Biochemist: The target is a molecular chaperone from Legionella, with this sequence: MGNKQVITGLLVDENHTVSFIEVCEKYDISEELLQGMLEQGLFSHPPKDVKNLQIDYAMVRRIQSAKRLQQDLGVNIPGVVLVLELLEELEQLRSELSILQRHMEMPE

The starting minibinder is: PTFVERIERYEERIRRIMGPDPGARVLVDAVSEMIAEIEANPVAQRNPSMRASRRALRRLRRVLERYDARARAAAAQ

Structure prediction before any mutation:
Amino acid sequence: MGNKQVITGLLVDENHTVSFIEVCEKYDISEELLQGMLEQGLFSHPPKDVKNLQIDYAMVRRIQSAKRLQQDLGVNIPGVVLVLELLEELEQLRSELSILQRHMEMPE
Amino acid sequence: PTFVERIERYEERIRRIMGPDPGARVLVDAVSEMIAEIEANPVAQRNPSMRASRRALRRLRRVLERYDARARAAAAQ
């Protein structure tokens, strides 16, 4: 495959997840950031024990985005989670509207 | 919770937890621009079921714009 520098080392098997500790070590994510994201409710169905947290590829991407927001722009953890959740909600709505708009414009 | 209820919660969280960070301006701009794209969508404009959602998004956008103005003022001092 061509150069995947942007995602190199981030590929997670669709049927497999990585642990809380593995994310911190492999992707240089602080435990404080991950714990803060959990406390702010970013994970849909959080486990009772954070050590049992199973993190899939989509969540790894969210966590890396949160890291960039926190470190590059100085946004505090509650603000980072808020913006990520907002962008995801808006993107979903935009996608749904795009699909509906396409159907209205195509059937002719 | 409904989409409107979630948007109203985001609005309240913005007022409470986001400080006047200069970097937050970039994020606020990105969110505001996406809201504008949604508001401009013909389906969103014409669908009566979207009325409450459009109102909630418009309110949120205004809150974000005020937040951006405060962040700019703080950075200038």

Structural biologist: All the structures and binding effects discussed here are computed predictions, not measurements.

Biochemist: What does P42M do in the binder?

Structural biologist: It causes a large predicted loss. P42, in the binder's third helix, rests against target Q101. The variant has no reliable bound arrangement, so its contacts can't be interpreted. Proline's rigid backbone may help set the start of this helix.

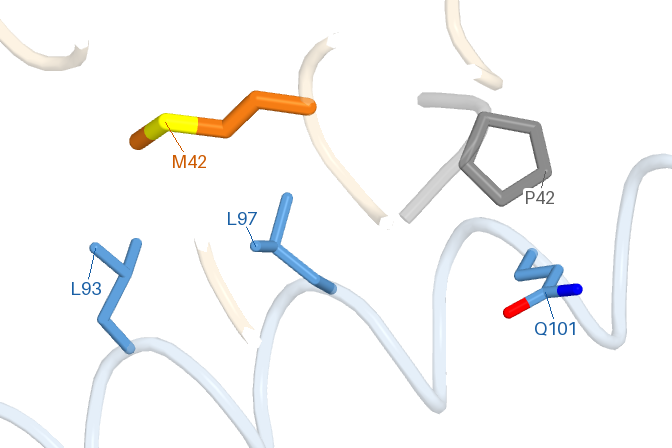
P42M overlaid on the earlier pose, with the old side chain gray, the new one orange, and target L93, L97 and Q101 blue. The close-ups each come from a single predicted structure, whose polar contacts are dashed; a bond that most other predictions lack is treated as absent in the text.

Biochemist: How about I17M, in the first helix?

Structural biologist: Predicted binding is about the same. Both side chains lie against target P78, and methionine adds a hydrogen bond from its backbone to target N76, without evident benefit. The parent sequence, our best so far, is still the starting design.

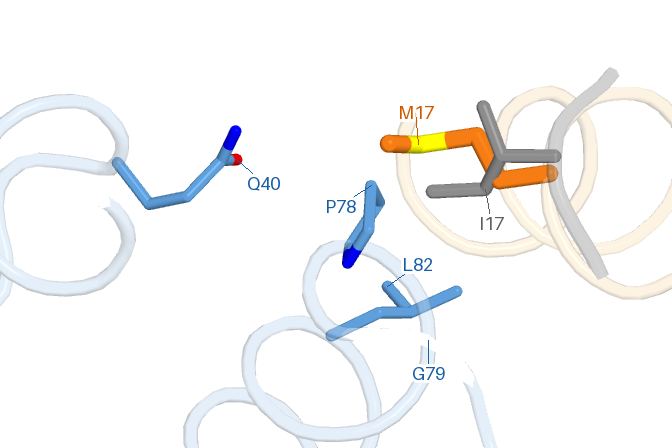
I17M beside target Q40, P78, G79 and L82.

Biochemist: What happens when R58E reverses a charge in the fourth helix?

Structural biologist: There is a large predicted gain, and R58E enters the parent sequence. Neither side chain touches the target consistently. Elsewhere, binder P22, L27 and M34 pick up target V75, L86 and L93, respectively, while some packing on target L87 and L90 disappears. The new charge might settle the binder's helices differently, but no direct contact explains the result.

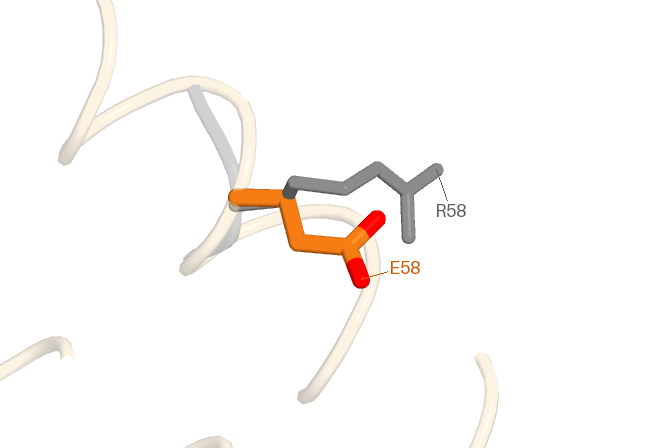
R58E, with no target residue near enough to draw.

Biochemist: And R6M, in the first helix?

Structural biologist: That gives a predicted loss, so arginine stays. Methionine still touches target E89 but cannot form arginine's salt bridge with it, which suggests the positive charge matters. Binder P22 also loses its contact with target V75.

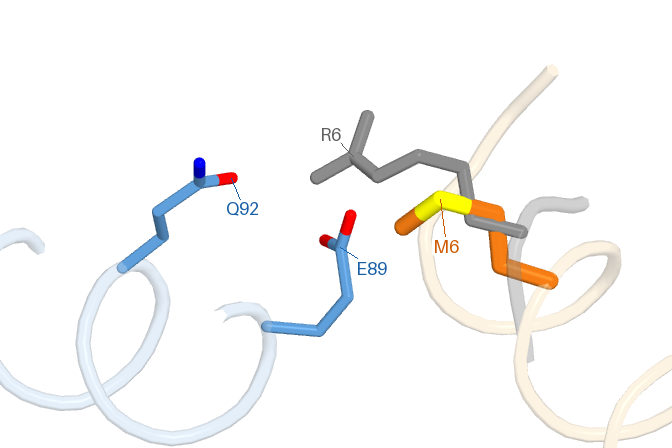
R6M near target E89 and Q92.

Biochemist: How does I17V+V63L fare?

Structural biologist: The pair brings a predicted gain, and both join the parent sequence. Binder V17 keeps isoleucine's contact with target P78, while binder position 63, in the fourth helix, has no steady target contact before or after. Leucine generally suits helices better than valine and might support the fold, but the contacts don't explain the gain, and neither substitution can be credited alone.

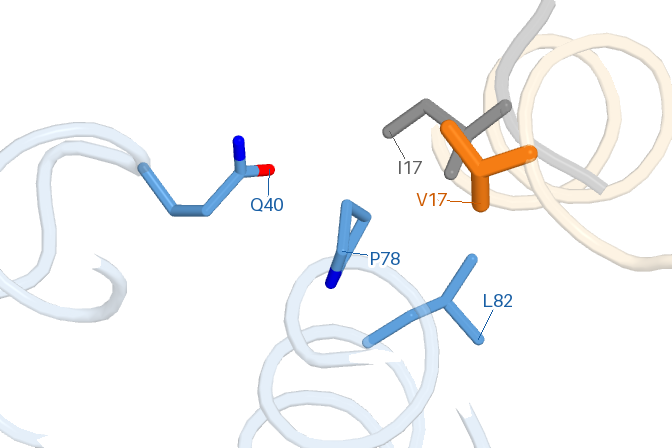
I17V with target Q40, P78 and L82.

Biochemist: What about I38V, in the second helix?

Structural biologist: The prediction hardly moves, and isoleucine is kept. It only grazes target L93 and L97, and valine still grazes L97, so shortening it probably gives up little.

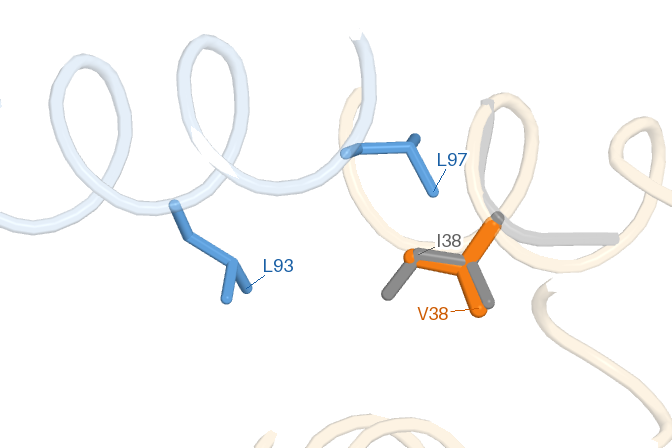
I38V alongside target L93 and L97.

Biochemist: What does L57G do in the fourth helix?

Structural biologist: It produces a large predicted loss and is dropped. Leucine just brushes target L90 and L93, and glycine makes no lasting contact. Binder N41 and N47 also come away from target L97 and L100. Removing the side chain and making the backbone more flexible may undermine the structure behind the binding face.

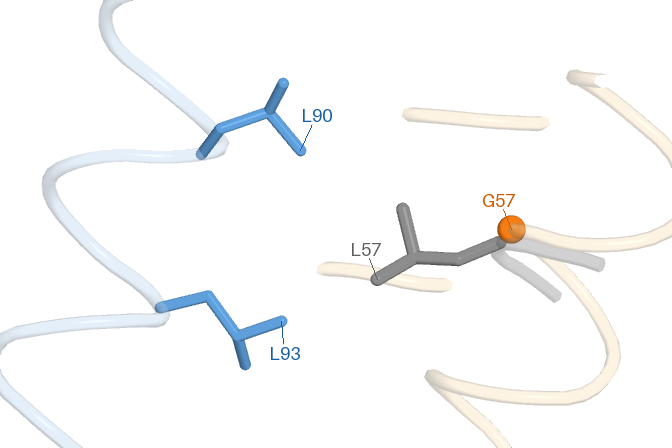
L57G near target L90 and L93.

Biochemist: And L60I, a turn further along?

Structural biologist: Here too the predicted loss is large, so leucine remains. Binder L60 sits against target L86, a contact isoleucine fails to keep. The two are the same size, so shape is the likely issue: isoleucine branches closer to the backbone.

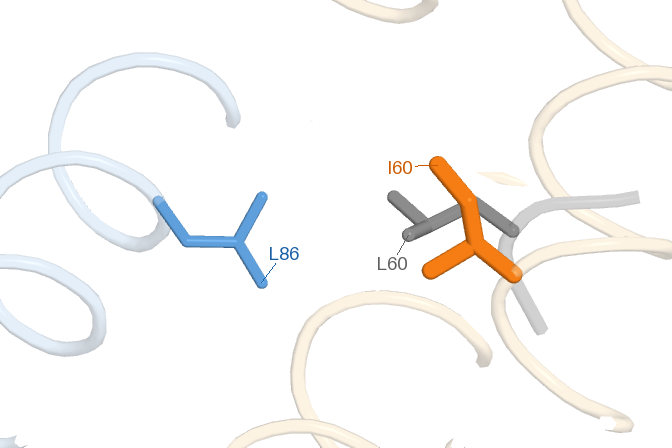
L60I with target L86.

Biochemist: What about L60Y at the same position?

Structural biologist: It gives a predicted loss, though a smaller one, and isn't kept. Tyrosine also gives up the contact with target L86. Both results suggest that leucine fits here in a way that neither its isomer nor a larger ring reproduces.

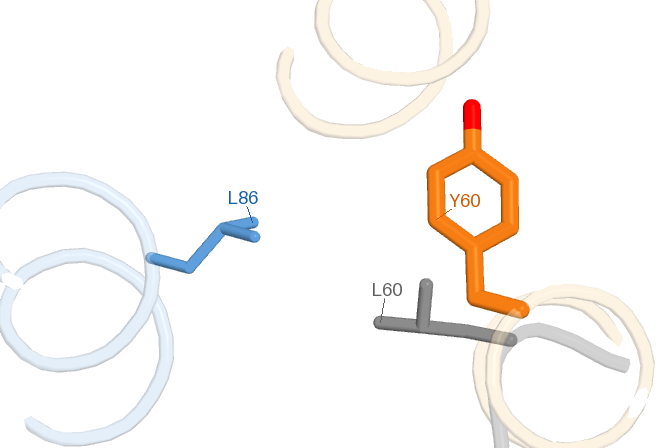
L60Y with target L86.

Biochemist: How does E37Q, in the second helix, compare?

Structural biologist: It is essentially neutral in the prediction, and glutamate stays. The salt bridge and packing with target R94 give way to a hydrogen bond with the same residue, so an uncharged polar partner seems sufficient.

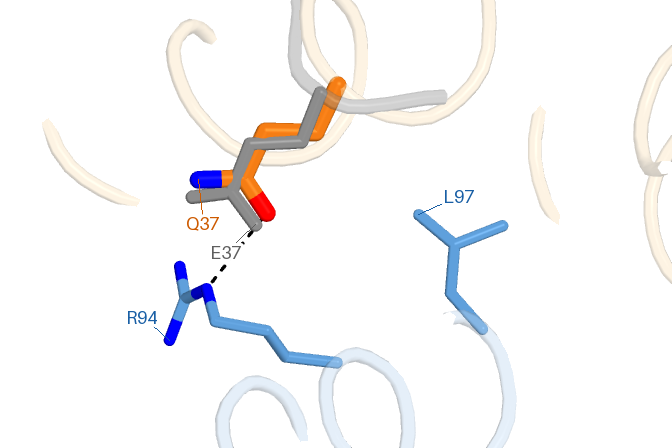
E37Q beside target R94 and L97.

Biochemist: What comes of M34L+I38M in that helix?

Structural biologist: Predicted binding stays level, so neither is carried forward. Binder L34 meets target L90, L93 and R94, just as methionine does. Binder M38 makes firmer contact with target L93 than isoleucine, without any overall advantage. This patch seems to tolerate some exchange of hydrophobic side chains.

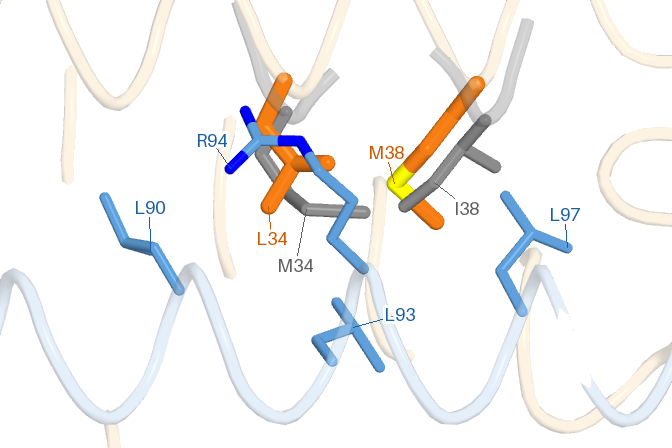
M34L+I38M with target L90, L93, R94 and L97.

Biochemist: And P22Y, at the start of the second helix?

Structural biologist: There's no appreciable predicted change, and the parent sequence stands. Proline lies against target L73 and V75, whereas tyrosine only skims target V75, G79 and V83. Binder V17 also leaves target P78. Proline's particular packing appears dispensable.

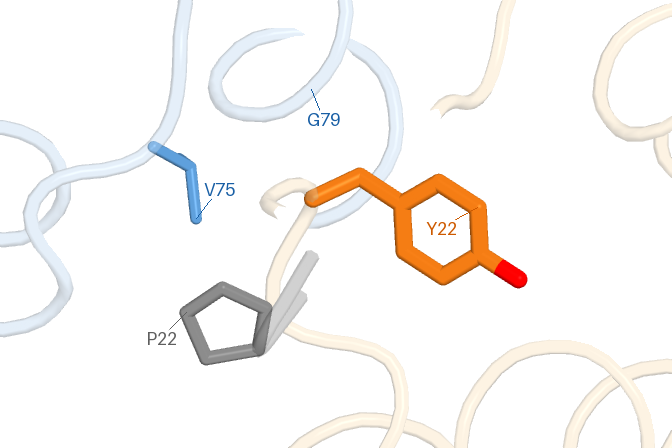
P22Y near target V75 and G79, with the earlier binder overlaid on the new pose.

Biochemist: What does L27E do, further into that helix?

Structural biologist: A large predicted loss follows, and leucine is retained. It nestles against target V83, L86 and L87. With glutamate, the binder shifts, and the new side chain meets target L69 and L73 instead. Burying a charge in that hydrophobic patch is probably too costly.

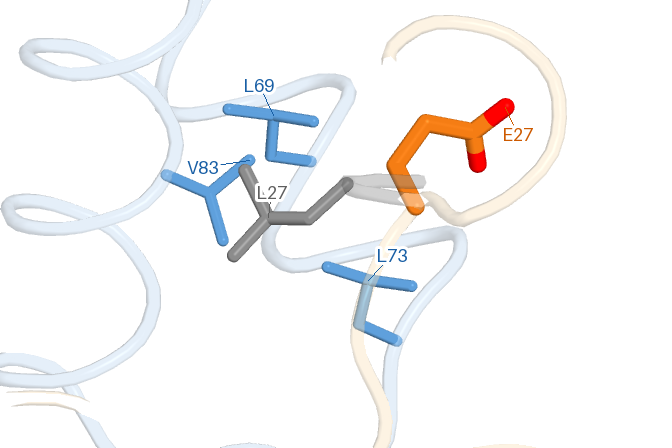
L27E with target L69, L73 and V83, the earlier binder overlaid on the new pose.

Biochemist: Back in the fourth helix, how does L57V fare?

Structural biologist: It shows a large predicted loss and is set aside. Leucine lightly touches target L90 and L93, but the valine variant can't be placed reliably on the target. Both valine and glycine are smaller and less suited to helices, so I suspect leucine supports the binder's own fold.

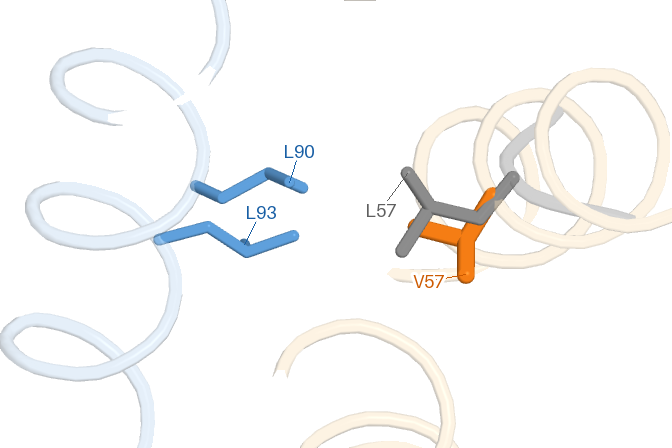
L57V near target L90 and L93.

Biochemist: What about P22R?

Structural biologist: It yields a predicted gain and becomes part of the parent sequence. Arginine gives up proline's contact with target V75 but stays against target L73. It also hydrogen bonds to the backbone of target D72, and its own backbone bonds to that of L73. These bonds, seen with neither proline nor tyrosine, may anchor this end of the second helix.

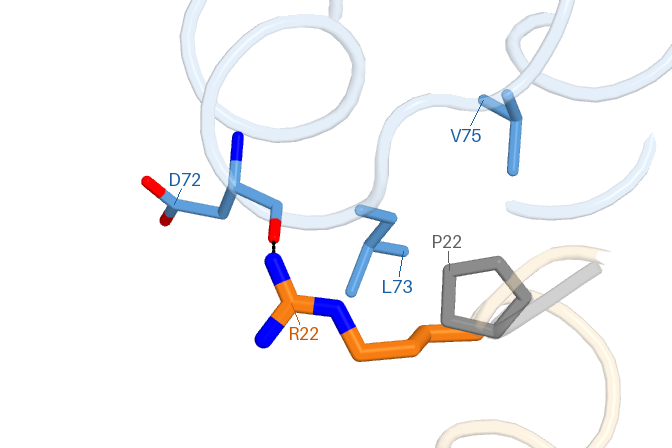
P22R beside target D72, L73 and V75.

Biochemist: And D21T+A30L?

Structural biologist: Together they cause a predicted loss, so neither is adopted. Binder position 21, in a loop, trades packing against target V75 for a hydrogen bond to target N76. In the second helix, binder A30 scarcely reaches target L87 and L90, while L30 presses against target L86 and L87. Meanwhile, binder R22 loses its hydrogen bonds to target D72 and L73. That may outweigh the added contacts, though neither substitution can be singled out.

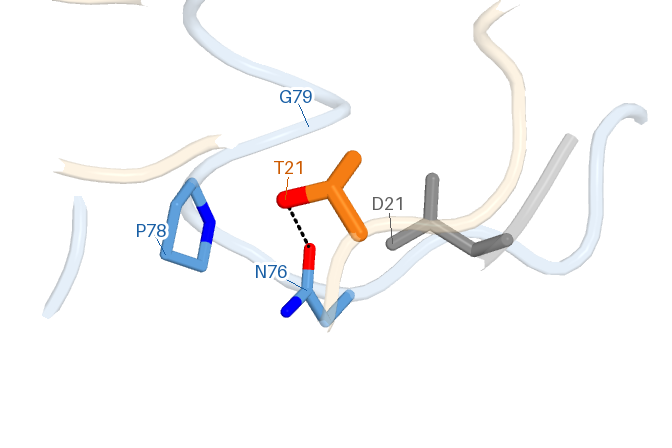
D21T near target N76, P78 and G79, with the earlier binder overlaid on the new pose.

Biochemist: What does N47D do, in the loop before the fourth helix?

Structural biologist: It leaves predicted binding much the same, and asparagine stays. Both residues rest against target L100, so their similar shape may matter more than their charge.

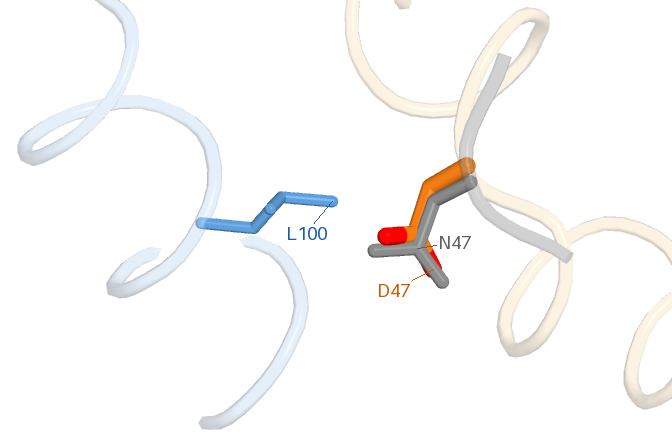
N47D beside target L100.

Biochemist: Which design comes out best overall?

Structural biologist: The one carrying I17V+P22R+R58E+V63L, which has a confidently modelled interface and a large predicted gain over the start. Its sequence is: PTFVERIERYEERIRRVMGPDRGARVLVDAVSEMIAEIEANPVAQRNPSMRASRRALERLRRLLERYDARARAAAAQ

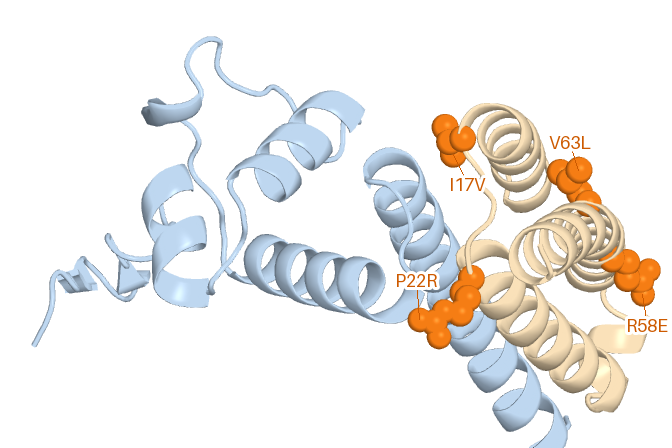
The whole final complex, with the target pale blue, the binder pale orange and the side chains that differ from the start as orange spheres.

Biochemist: So what does this target want from a binder?

Structural biologist: The predictions favor a hydrophobic face along the target's leucine-rich helix. Binder Y10, I14 and V17 cover target L82, binder L27 meets target V83, L86 and L87, and binder L60 also meets L86. Further along, binder F3, M34 and M50 gather around target L93. Several of these positions are never varied, so the firmest evidence is for leucine at binder positions 27 and 60, and at 57 despite its slight contact.

Around that face, they favor arginine at binder position 6, paired with target E89, and at 22, bonded to the target backbone at D72 and L73. They also favor binder E58 and the combination of V17 with L63, for reasons the contacts leave open. Binder positions 34, 37, 38 and 47 tolerate the conservative substitutions tried.

The changes to avoid, on these predictions, are a negative charge at binder position 27, a smaller residue at 57, a differently shaped one at 60 and removal of the charge at 6, along with added packing that comes at the expense of binder R22's hydrogen bonds.